The binder covers a helical surface of a hemerythrin family protein, where exposed aromatic and aliphatic side chains lie among charged and polar ones.

Target sequence: MQVIALMLDIGKCRSWVVGIKISNKGQSDMLEWKESYSVGVDVIDKDHKILVTLINRYLEESRNQSPIMVHNVFRDLKNYTGFHFDREESLMAQCGYEHLEEHKKQHDAVRELLEDYSRKVTRGASKEDVENFKDFLTSWLFNHVLVEDFKYKECMSTLDLP

Starting minibinder, 79 residues: SIPSLAERLIRRGRPREASEILRRALERGVSPGIRSYVAQPLIFALLRQGRREEARRAYARYRSFMGLARDYVDWLLAQ

At the start, binder residues F44, A69 and Y72 surround target F83, while binder L68 and W75 cover neighbouring patches. All structures and binding effects described here are computed, and none is a laboratory measurement.

## Variant 1: Y72L/W75D

In the binder's helix 5, Y72 lies against target F83 and R87, and W75 against R87 and L91. What happens when they become leucine and aspartate?

Prediction: The variant ranks far lower than the start. It has no reliable placement, perhaps because two broad rings give way to smaller side chains, one of them charged. Neither change can be blamed alone.

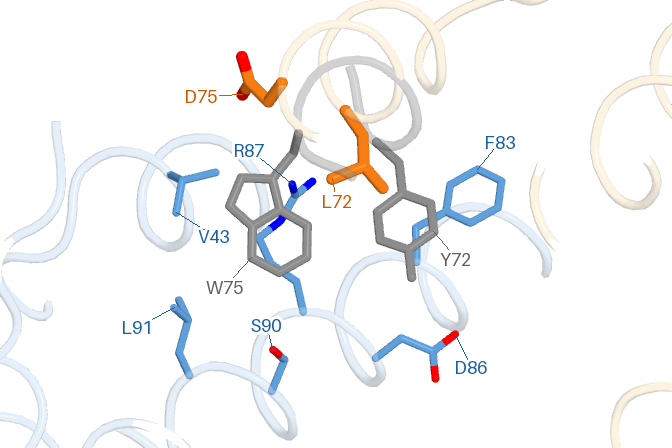
Y72L/W75D laid onto the earlier pose near target F83, R87 and L91, with old side chains gray, new ones orange and target residues blue. The close-ups each come from a single predicted structure, whose polar contacts are dashed; the text follows the consensus of the predictions, so the two can differ.

## Variant 2: R11Y/Y37W

Binder R11, in helix 1, has no consistent partner, while Y37, in helix 3, rests on target R75. How do tyrosine and tryptophan fare in their places?

Prediction: Predicted binding is much weaker, and no clear pose emerges. Tryptophan may fit poorly at 37, but its effect cannot be separated from that of R11Y.

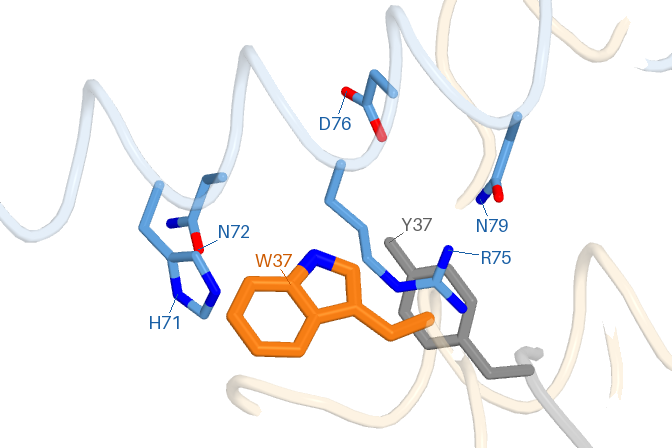
Y37W beside target R75, D76 and N79.

## Variant 3: A69L

The methyl group of binder A69, in helix 5, touches target F83. What does the larger leucine do here?

Prediction: It ranks far lower, so the start remains the best design so far. The binder's placement becomes uncertain, suggesting that this arrangement has little room for leucine.

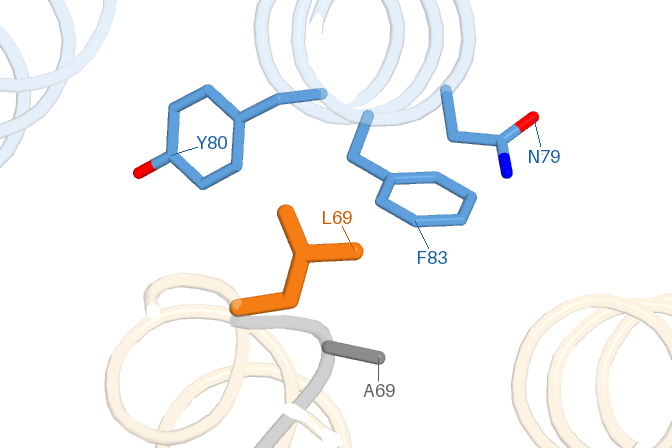
A69L with target N79, Y80 and F83.

## Variant 4: I2L

Binder I2, at the beginning of helix 1, makes no lasting contact with the target. Does exchanging it for its isomer leucine matter?

Prediction: The variant ranks higher, and I2L is carried forward. Leucine has no steady partner either, so the contacts do not explain the gain.

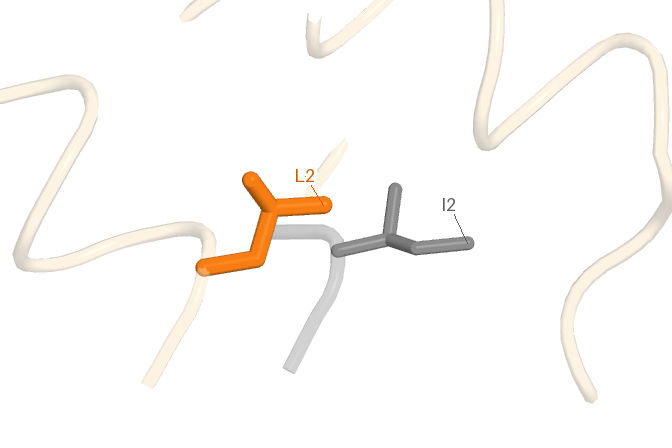
I2L, with no target residue near enough to draw.

## Variant 5: Q40Y/A69L

Binder Q40, in helix 3, hydrogen-bonds to target N79 and, like A69, touches target F83. What follows when both grow larger?

Prediction: This pair ranks far lower than the I2L design and finds no dependable pose. Crowding around F83 is plausible, though each change's share is unknown.

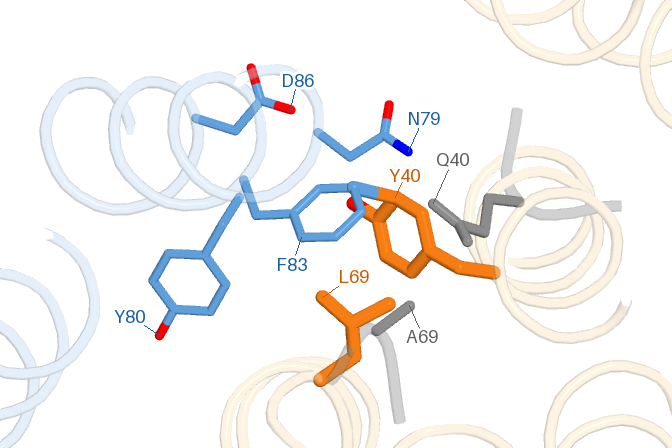
Q40Y/A69L near target N79, Y80, F83 and D86.

## Variant 6: F44H

Binder F44, in helix 3, leans on target F83. How does a smaller, more polar ring compare?

Prediction: Predicted binding is stronger, and F44H joins I2L. H44 only grazes target D86, but elsewhere binder S4 and Y72 gain hydrogen bonds to target K78 and D86, respectively, and binder W75 reaches target S90. Histidine may suit the acidic neighbourhood better and let the binder settle differently.

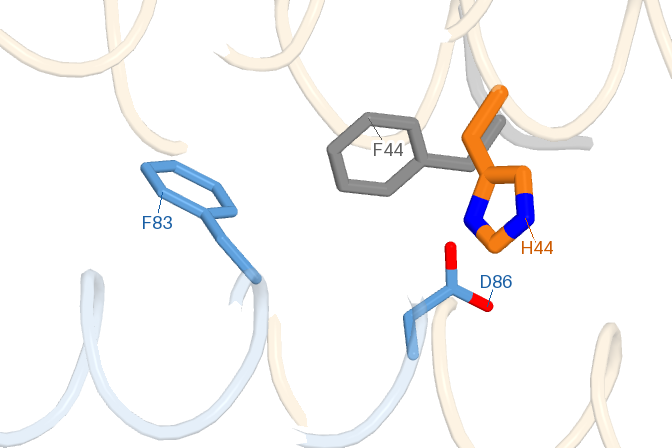
F44H beside target F83 and D86.

## Variant 7: A69L/Y72F

Binder A69 touches target F83, while Y72 lies against F83 and D86 and hydrogen-bonds to the latter. What if alanine becomes leucine and tyrosine becomes phenylalanine?

Prediction: The result ranks far lower than the best design so far, with no trustworthy pose. The added bulk, the missing hydroxyl or both could be responsible.

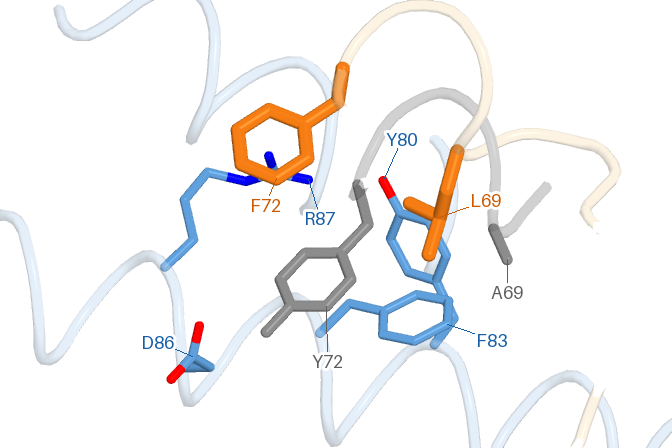
A69L/Y72F laid onto the earlier pose, with target Y80, F83, D86 and R87.

## Variant 8: A69L

Binder A69 still meets target F83. How does leucine alone fare with I2L and F44H in place?

Prediction: Predicted binding is again much weaker. The binder has no settled position, so those two changes apparently do not accommodate leucine.

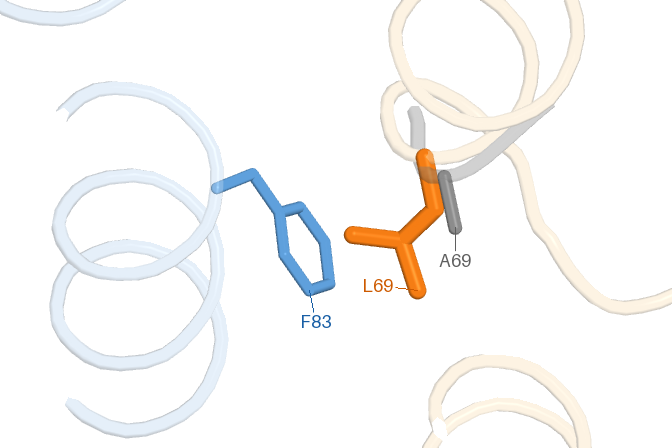
A69L next to target F83.

## Variant 9: P41R/A69L

Binder P41, in helix 3, has no regular target contact, and A69 touches target F83. What comes of pairing arginine at 41 with leucine at 69?

Prediction: The pair ranks higher, and both changes are kept. R41 lies against target F83 and forms a salt bridge with D86, while L69 covers Y80 and F83. In helix 1, binder E7, R8 and R11 gain salt bridges to target R111, E115 and D108, respectively. Binder Y37 leaves target R75, Q40 loses its hydrogen bond to N79, and L68 leaves L54.

Since A69L alone ranks far lower on the same background, P41R makes the difference. Replacing a rigid proline with a long, charged side chain may reseat the binder and make room for leucine. Whether leucine itself helps is untested.

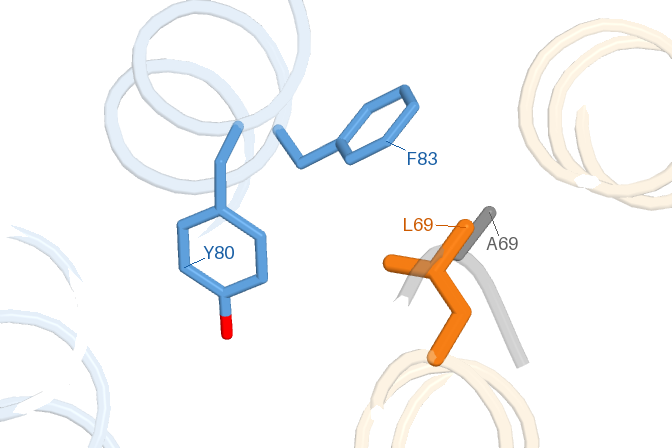
A69L with target Y80 and F83.

## Variant 10: Y72F

Binder Y72 now rests on target F83 and R87 and hydrogen-bonds to the F83 backbone. What happens without its hydroxyl?

Prediction: The variant ranks far lower. Phenylalanine keeps both packing contacts, which points to the missing hydrogen bond as the likely cost. Binder W75 also loses touch with target V43.

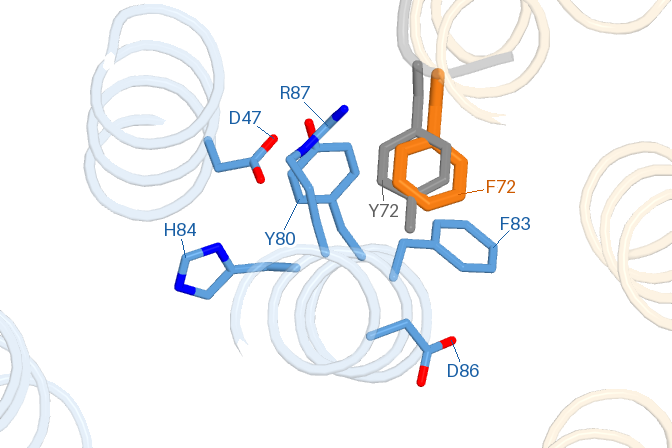
Y72F among target D47, F83, H84 and R87.

## Variant 11: R11E

Binder R11 forms a salt bridge with target D108 but also lies against the like-charged target R111. Which way does reversing its charge move the design?

Prediction: Predicted binding is much weaker, with no convincing pose. Glutamate could in principle pair with R111, but trading attraction to D108 for repulsion probably outweighs that.

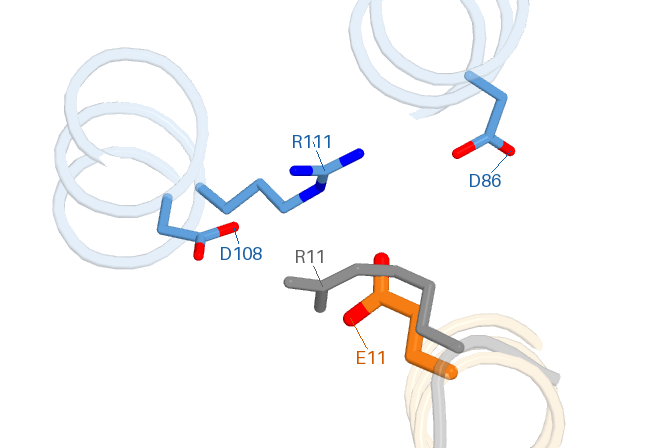
R11E laid onto the earlier pose, near target D86, D108 and R111.

## Variant 12: Q40Y

Binder Q40 sits against target F83. What does an aromatic side chain do in its place?

Prediction: The ranking is essentially unchanged, and Q40 stays. Tyrosine also touches F83, and binder Y37 gains contact with target R75 and Y80. Binder Y72 shifts its hydrogen bond from the F83 backbone to target D47, while W75 leaves target V43. These gains and losses may cancel.

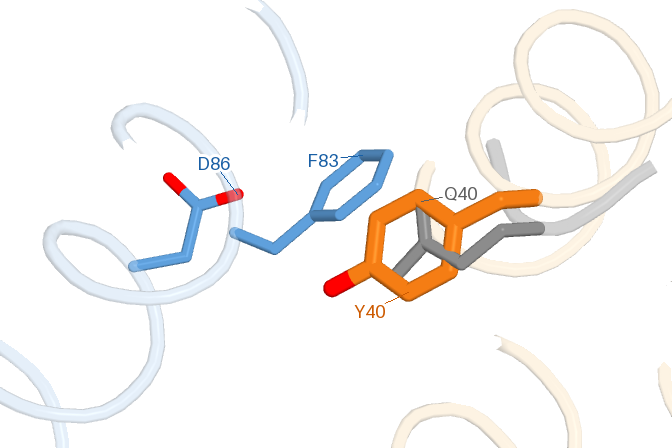
Q40Y beside target F83 and D86.

## Variant 13: P3Q

Binder P3, in helix 1, only brushes target N79. Does a flexible, polar glutamine make a difference?

Prediction: It ranks lower and is set aside. Glutamine touches N79 just as lightly, but the salt bridge from binder R8 to target E115 disappears. Proline may help position the beginning of this helix.

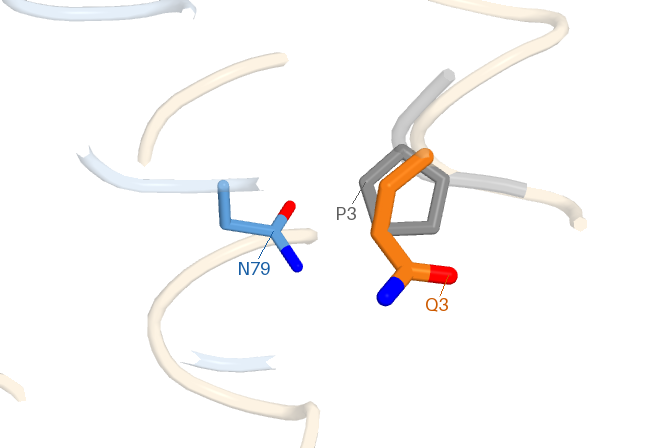
P3Q near target N79.

## Variant 14: S4A/Y72H

Binder S4, in helix 1, hydrogen-bonds to target K78 and E115. Binder Y72 bonds to the backbone of target F83 and rests on F83 and R87. How do alanine and histidine compare?

Prediction: Together they rank far lower. A4 merely skims K78 and E115, and H72 keeps the packing without the backbone bond. Alanine lacks a hydroxyl and histidine has a shorter reach, so lost hydrogen bonds at either site could explain the drop.

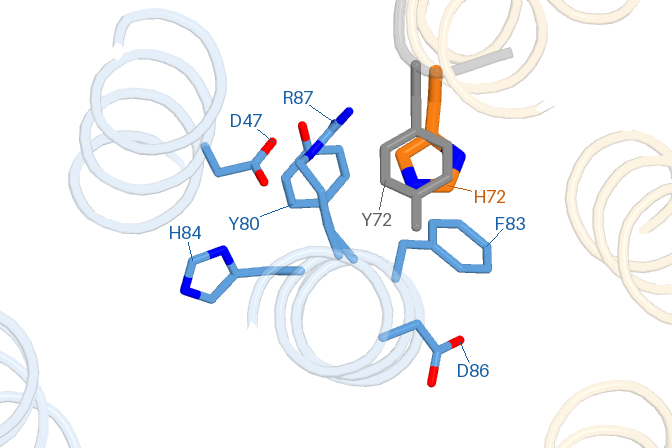
Y72H among target D47, F83, H84 and R87.

## Variant 15: Y37M

Binder Y37 hydrogen-bonds to target D76 and lies across D76, N79 and F83. What is the effect of methionine here?

Prediction: Predicted binding is much weaker, and the binder cannot be placed reliably. Methionine offers neither a flat ring nor a hydroxyl, and this partly polar patch may need tyrosine's particular combination of the two.

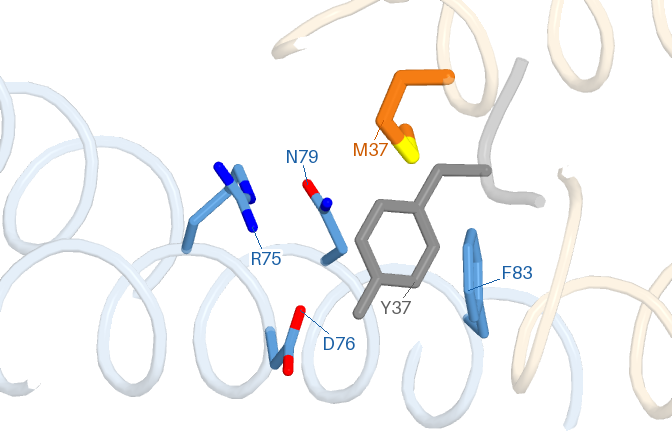
Y37M with target R75, D76, N79 and F83.

## What this target wants

The best design overall carries I2L/P41R/F44H/A69L. It ranks far higher than the start, and its interface is predicted with confidence.

Final sequence: SLPSLAERLIRRGRPREASEILRRALERGVSPGIRSYVAQRLIHALLRQGRREEARRAYARYRSFMGLLRDYVDWLLAQ

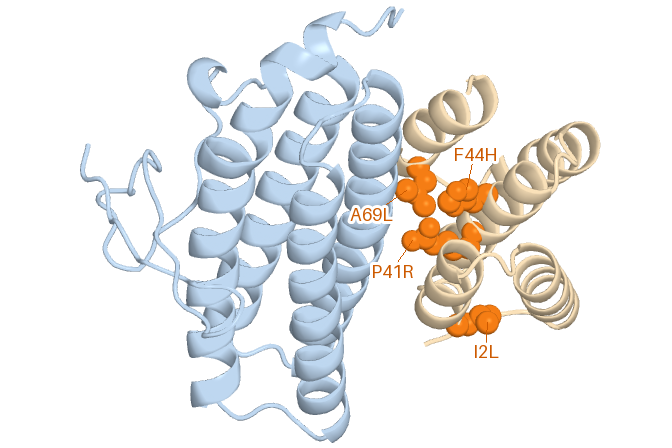
The whole final complex, with the target pale blue, the binder pale orange and side chains that differ from the start as orange spheres.

The predictions favor enclosing target F83 with binder Y37, Q40, R41, L69 and Y72. Several of these combine packing with a polar bond: tyrosine at 37 reaches target D76, arginine at 41 pairs with D86, and tyrosine at 72 bonds to the F83 backbone. Nearby, position 44 does better with histidine than phenylalanine, and position 40 accepts glutamine or tyrosine.

Around this centre, binder L68 covers target Y80, and the broad ring of W75 spans V43, R87 and L91, though neither is tested alone. Helix 1 supplies a polar edge, with serine at 4, an acid at 7 and positive charges at 8 and 11. The predictions also prefer proline at 3 and, for no evident reason, leucine at 2.

They disfavor removing the hydroxyl at 72, placing methionine at 37, setting an acid at 11 opposite target D108, and introducing leucine at 69 without the accompanying P41R.